The target is a type II toxin-antitoxin system HicA family toxin from Actinocorallia.

Target sequence: MSPRLIPPTPAATVLKAFDALGFVRVRQSGSHVRLRHPDGRAVTIPDHGRKDLKTGTLHGILRQARVPVQDFLTALP

Starting nanobody, numbered sequentially along the chain: QVQLVESGGGLVQAGGSLRLSCAASGSISSFDLMGWYRQAPGKQRELVAVIDTRGGTVYADSVEGRSTISSDNAKNTVYLQLSSLKPEDTAVYYCNARHGNTPRRPTSERYWGQGTQVTVSS

The two are predicted to dock like this:
Amino acid sequence: MSPRLIPPTPAATVLKAFDALGFVRVRQSGSHVRLRHPDGRAVTIPDHGRKDLKTGTLHGILRQARVPVQDFLTALP
Amino acid sequence: QVQLVESGGGLVQAGGSLRLSCAASGSISSFDLMGWYRQAPGKQRELVAVIDTRGGTVYADSVEGRSTISSDNAKNTVYLQLSSLKPEDTAVYYCNARHGNTPRRPTSERYWGQGTQVTVSS
Repeated sequence: MSPRLIPPTPAATVLKAFDALGFVRVRQSGSHVRLRHPDGRAVTIPDHGRKDLKTGTLHGILRQARVPVQDFLTALP
Repeated sequence: QVQLVESGGGLVQAGGSLRLSCAASGSISSFDLMGWYRQAPGKQRELVAVIDTRGGTVYADSVEGRSTISSDNAKNTVYLQLSSLKPEDTAVYYCNARHGNTPRRPTSERYWGQGTQVTVSS
């Protein structure tokens, strides 16, 4: 089965999905938000206000965070 | 119907230590994450430490190596031991808890305590 594409998604929506998945914000440096999960996963999410994160960036974020695409899509508000 | 009660704050000299406690009561059986946030005057509330039901922890960089979070599940209480305290640690410390995800849909609902003041003098 081919990997599902993730539509461009606002950074705020991505952050809400990661909160639902158990990630917590440990630091924000400028426009970059560092998240960690108690199981040791970590990821940095660019938050440029109202701009959508593009599909390629989102796939990279999910890969870094070791979050399956389906889990992310299910966690979207 | 959920209550979080913090204790253990106070005035302490730089280099000193404090132990904060947060006792949870009410509809708490599905909490999957508990911990501590803090807010200094004029700043946004920030993470200090969290602990999950498996004992996994996350610490903010600013307190890593100087803090230890732990839980006593029999008492529904989490503890934050702060050591080597600095004036920069002065803040109101808030307990936070959330209900865990369901198997079908990740959800979270967060609860906050009233806060306990920690003041670190030089």

All structures and binding outcomes here come from computational prediction, and none has been measured.

How does the D52Y mutation alter the interaction between the binder and the target?

Result: The predicted interaction is greatly diminished. In the starting nanobody, D52 of CDR2 rests against the target's P38. Tyrosine keeps that contact and reaches the target's G22, hydrogen bonding to its backbone, but the pose shifts. Binder V58 leaves target H37, and binder D61 loses its salt bridge with target R27. The ring may fit only by displacing the binder.

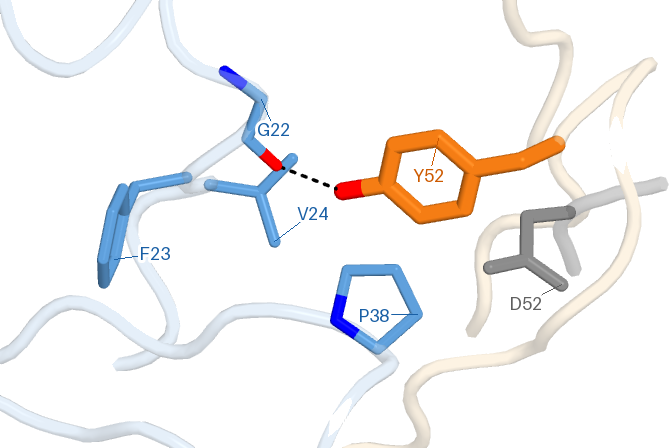
D52Y beside target G22, F23, V24 and P38, with the old side chain gray, the new one orange and the target's residues blue. Throughout, dashed lines are the polar contacts of just the one model drawn; a bond that most other predictions lack is treated as absent in the text.

Assuming the P106A mutant were built, would it beat the parent sequence, meaning the best design so far?

Result: Probably not; they are predicted to be about even. This CDR3 proline lies against the target's helical residues A20 and A75, whereas alanine meets target P77 instead. One small nonpolar contact seems to serve as well as another, and the parent sequence stays.

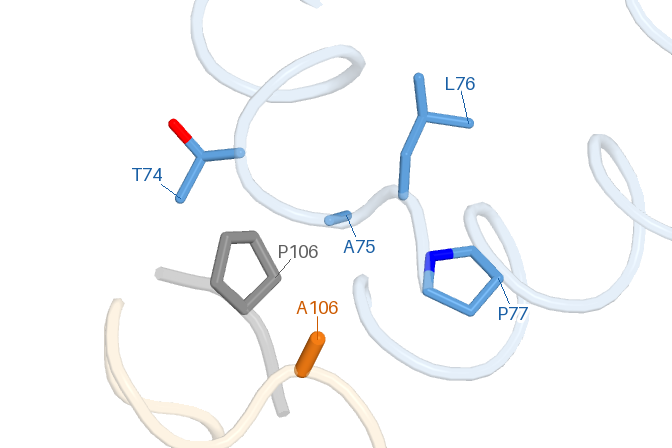
P106A near target T74, A75, L76 and P77, with the old binder laid onto the new pose.

Is V58L tolerated without loss of affinity?

Result: No, predicted affinity falls. V58 in CDR2 nestles among the target's V24, R36, H37 and P38. Leucine keeps V24 and R36 and adds V26, but gives up H37 and P38, while binder V50 loses touch with target V24. The longer side chain probably disturbs a fit that suits compact valine.

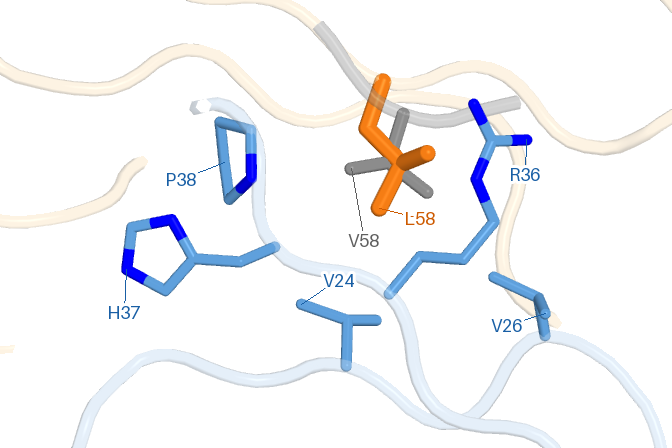
V58L among target V24, V26, R36, H37 and P38.

What happens to binding when the binder carries G56N/N101A?

Result: Binding probably improves. In CDR2, G56 only grazes the target's P38, while asparagine supplies a side chain that settles against it. In CDR3, alanine trades the hydrogen bond from N101 to the backbone of target A20 for a nonpolar contact with that residue. Binder V58 lets go of target H37. Either mutation could account for the gain, and both pass into the parent sequence.

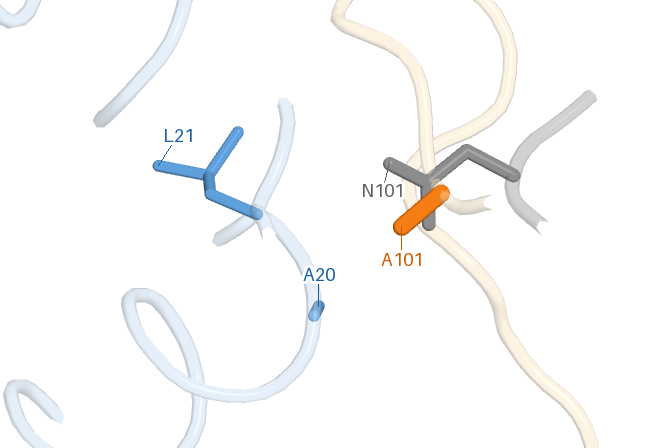
N101A beside target A20 and L21.

Does A101Q compromise binding?

Result: No, predicted binding is intact, at about the same level. The binder's alanine sits against target A20, while the longer, polar glutamine only brushes A20 and A75. Close side-chain contact here appears dispensable, but with nothing gained, A101 stays.

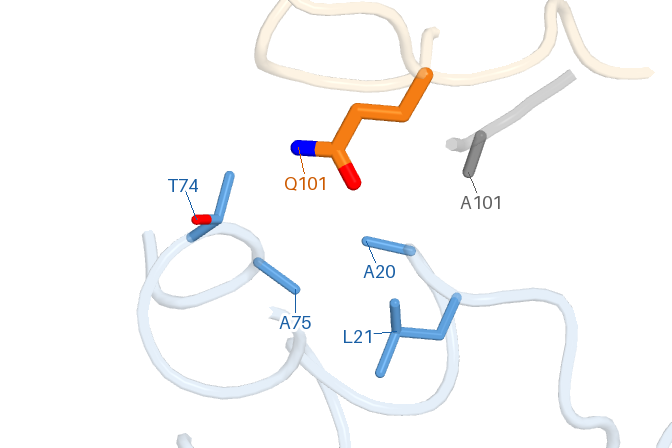
A101Q near target A20, L21, T74 and A75.

Any binding penalty from R104S?

Result: None is predicted, and no real bonus either. Neither arginine nor serine at this CDR3 position makes lasting contact with the target, which may explain why the charge can go. Binder P106 slips away from target A75 at no evident cost. The parent sequence keeps R104.

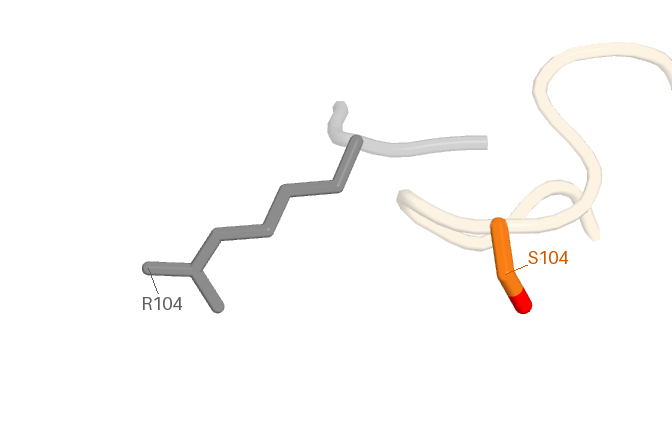
R104S, with the old binder laid onto the new pose and no target residue close enough to be drawn.

How does V50G alter the interaction with the target?

Result: The modelled interaction is greatly diminished. V50 in CDR2 meets V24 on a target strand, and glycine has no side chain to preserve that hydrophobic pairing. The mutation probably leaves a cavity and may also loosen the binder's own strand.

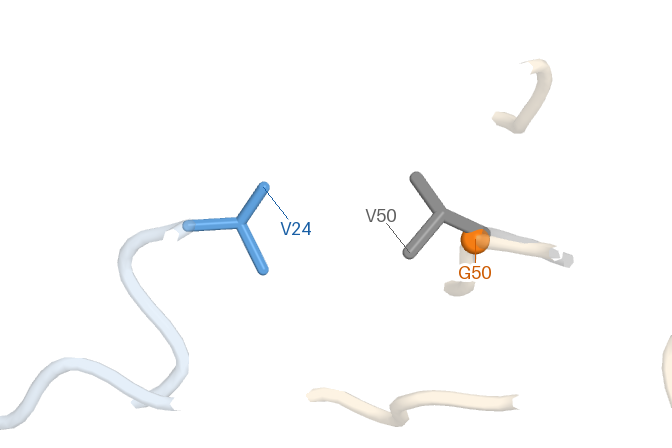
V50G opposite target V24.

If the V50F/V58Y mutant were built, would it outdo the parent sequence?

Result: Probably not; it is predicted to fall far short. Both CDR2 valines touch target V24, and V58 also meets target R36 and P38. With two aromatic rings in their place, the prediction finds no reliable binding arrangement, so new contacts cannot be described. Crowding is plausible, though neither ring can be blamed individually.

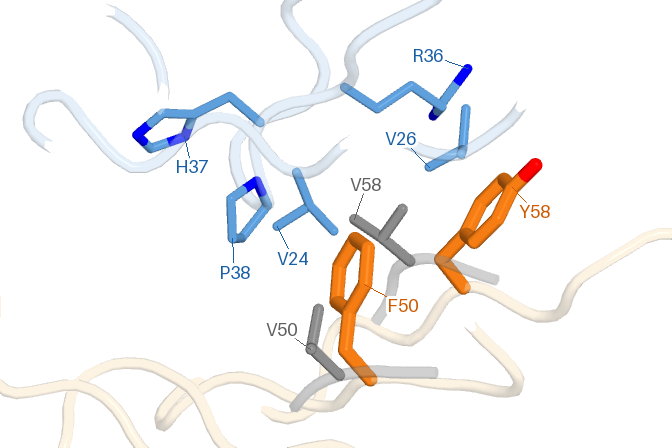
V50F/V58Y with target V24, V26, R36, H37 and P38.

Is N56G/R104E tolerated without loss of affinity?

Result: No, affinity is expected to drop. Returning to glycine removes most of the contact between binder position 56 and target P38, while glutamate at 104, like arginine, has no persistent target partner. Binder V58 regains target H37, but framework D61 loses its backbone hydrogen bond with target V26 and its close fit against R27, and binder P106 leaves target A75. Losing the asparagine is a plausible cause, although the charge reversal could contribute.

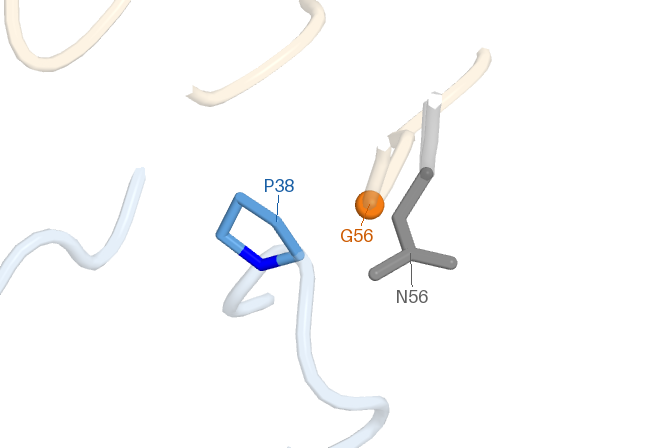
N56G, from the N56G/R104E mutant, beside target P38.

What happens to binding when the binder carries N56G/R110S?

Result: Binding probably deteriorates. Glycine again barely reaches target P38, and serine cannot replace the salt bridge between R110 in CDR3 and the target's D19. The contacts of binder V58, D61 and P106 change just as in the previous mutant. This shared pattern suggests that N56 helps seat the binder, but the cost of breaking the salt bridge cannot be separated out. N56 and R110 both stay.

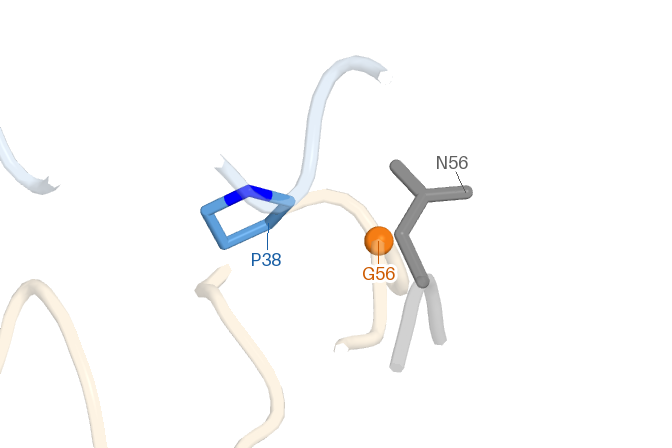
N56G, from the N56G/R110S mutant, beside target P38.

Does D52E compromise binding?

Result: Yes, predicted binding is compromised. Glutamate preserves the charge and the contact with target P38, and the only contact lost is between binder P106 and target A75. That loss was harmless with R104S, so the contacts explain little. Even a slightly longer side chain may fit less well here.

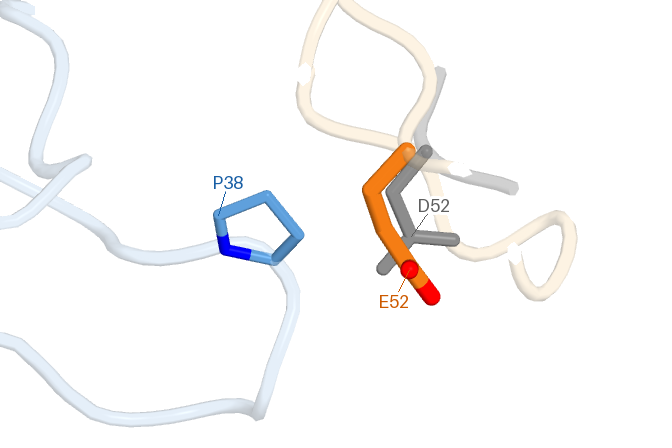
D52E against target P38.

Any binding penalty from D52R?

Result: Yes, a large predicted penalty. Arginine still lies against target P38, so the contacts do not account for the drop. Glutamate, tyrosine and arginine all fare worse than aspartate, which suggests that binder position 52 favors a short side chain. Glutamate's milder penalty could reflect its smaller size or its retained negative charge.

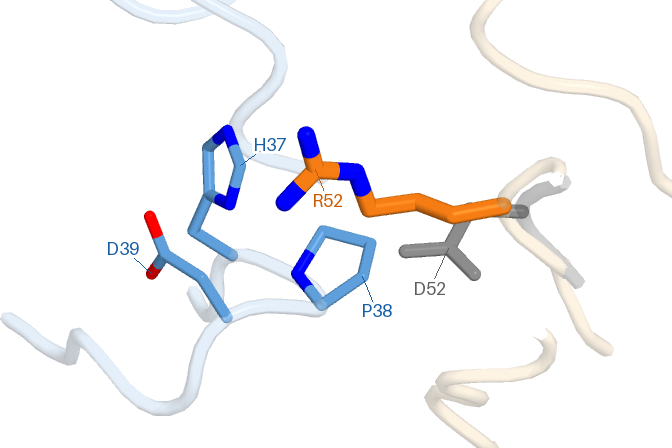
D52R near target H37, P38 and D39.

How does R98H alter the interaction with the target?

Result: The predicted interaction is enhanced. R98 in CDR3 hydrogen bonds to the backbone of target D19, whereas histidine only skims D19, A20 and G22. Meanwhile binder S108 comes to rest on target A20, and binder P106 leaves target A75. The shorter side chain may let CDR3 settle more comfortably against the target's helix, outweighing the lost bond. H98 joins the parent sequence.

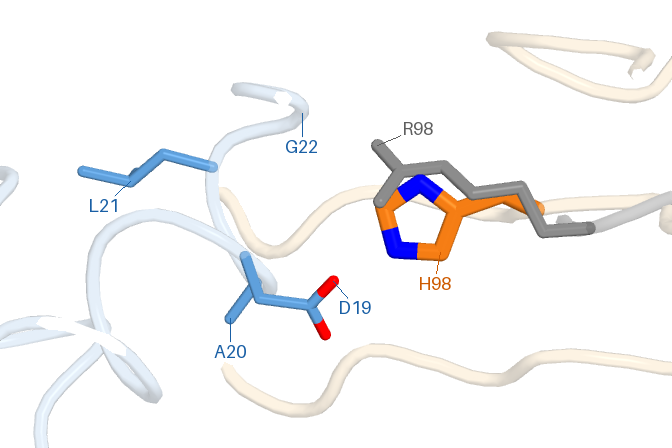
R98H near target D19, A20, L21 and G22.

Assuming the A101S mutant were built, would it beat the parent sequence?

Result: Probably not; their predicted binding is about equal. Binder A101 now both touches target A20 and shares a backbone-to-backbone hydrogen bond with it. Serine keeps both and reaches target A75, while binder H98 gains a hydrogen bond to the backbone of target D19. The extra contacts bring no clear benefit. As with glutamine, side-chain identity seems to matter little, and A101 stays.

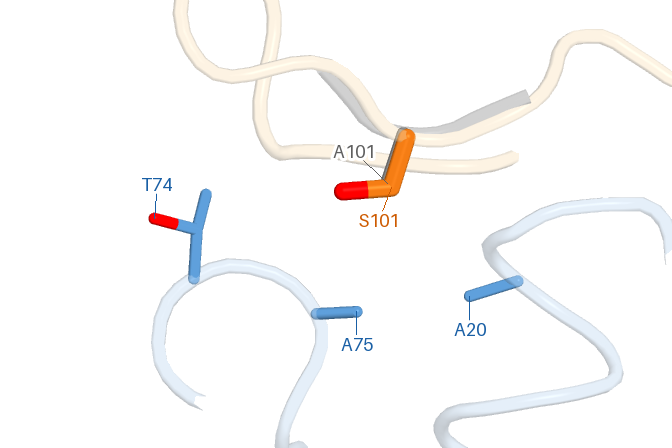
A101S beside target A20, T74 and A75.

Is S108R tolerated without loss of affinity?

Result: No, computed affinity declines. Like serine, arginine at this CDR3 position lies against target A20, and it adds a hydrogen bond to the backbone of target A75. However, binder A101 no longer fits closely against A20. The bulky, charged side chain may disturb the loop's seating on this small nonpolar patch by more than the new bond repays.

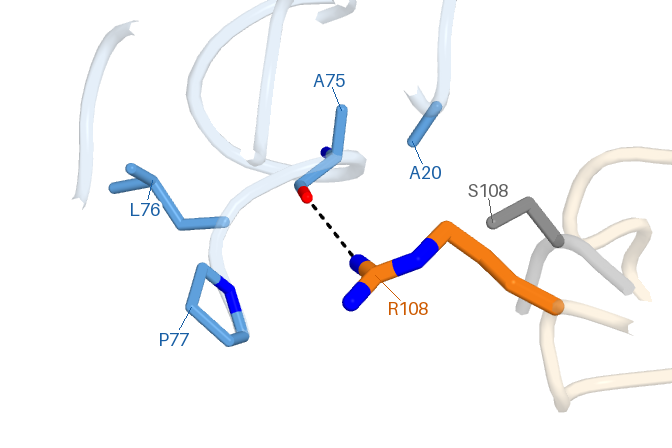
S108R near target A20, A75, L76 and P77.

What happens to binding when the binder carries G100V?

Result: Binding probably improves. G100 in CDR3 makes only glancing contact with target A20, while valine fits against L21 and G22, where the target's helix ends in a loop. It likely buries nonpolar surface that glycine leaves uncovered, and it may also stiffen CDR3. V100 enters the parent sequence.

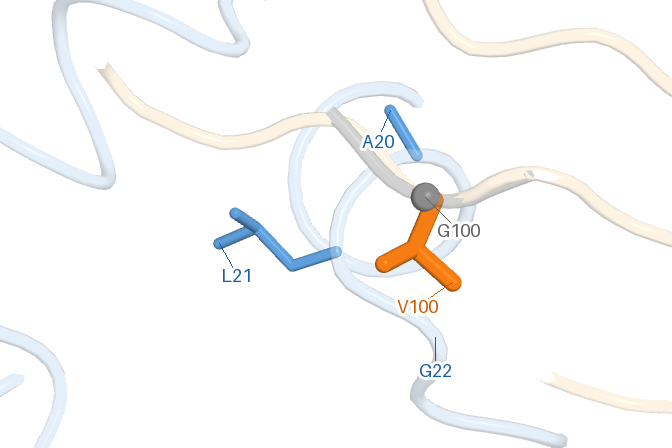
G100V beside target A20, L21 and G22.

Does P106V compromise binding?

Result: No, predicted binding holds about level. By now the binder's proline hardly reaches target T74. Valine makes firmer contact there, but binder P103 loses its contact with target D71, and the two changes may cancel. As with alanine, there is no clear advantage, so P106 stays.

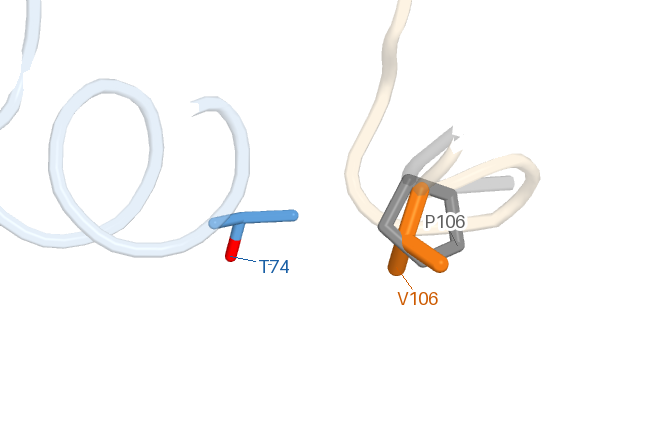
P106V beside target T74.

The best design overall carries G56N/R98H/G100V/N101A. It is predicted to bind far better than the starting nanobody, and its interface is modelled with confidence.

Final sequence: QVQLVESGGGLVQAGGSLRLSCAASGSISSFDLMGWYRQAPGKQRELVAVIDTRGNTVYADSVEGRSTISSDNAKNTVYLQLSSLKPEDTAVYYCNAHHVATPRRPTSERYWGQGTQVTVSS

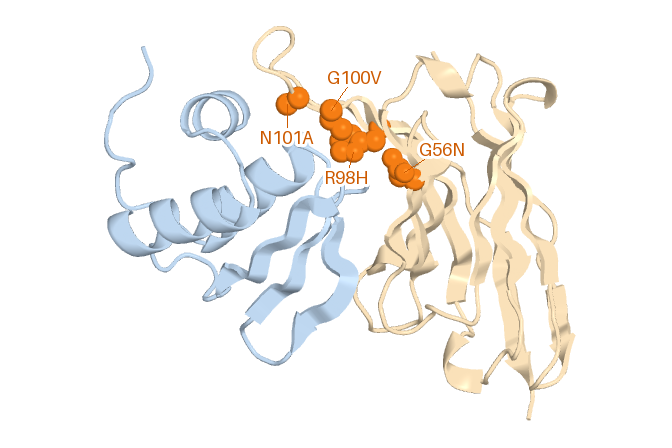
The whole final complex, with the target pale blue, the binder pale orange and the side chains that differ from the start as orange spheres.

What does this target want from a binder?

The predictions favor compact hydrophobic side chains over the target's strands and the adjoining P38. Binder V50 and V58 cover target V24, with V58 extending to R36 and P38, and valine is the best residue tried at both positions. Beside target P38, the preference is for short aspartate at binder position 52 and probably asparagine at 56. Binder L33 against target G22 and P38, L47 against V24 and V26, and D61 bonded to V26 and R27 complete this face, though these positions are untested.

Around the target's D19 to G22, the predictions favor histidine over arginine at binder position 98, valine over glycine at 100, and serine over arginine at 108. Binder R110 is worth keeping for its salt bridge with target D19, although its contribution is not isolated. Positions 101, 104 and 106 are more forgiving, each accepting the single mutations tried with little predicted change.

The changes to avoid are longer side chains at binder position 52, glycine at 50, leucine at 58, paired aromatic rings at 50 and 58, and arginine at 108. Across these predictions, a snug fit counts for more than an added hydrogen bond.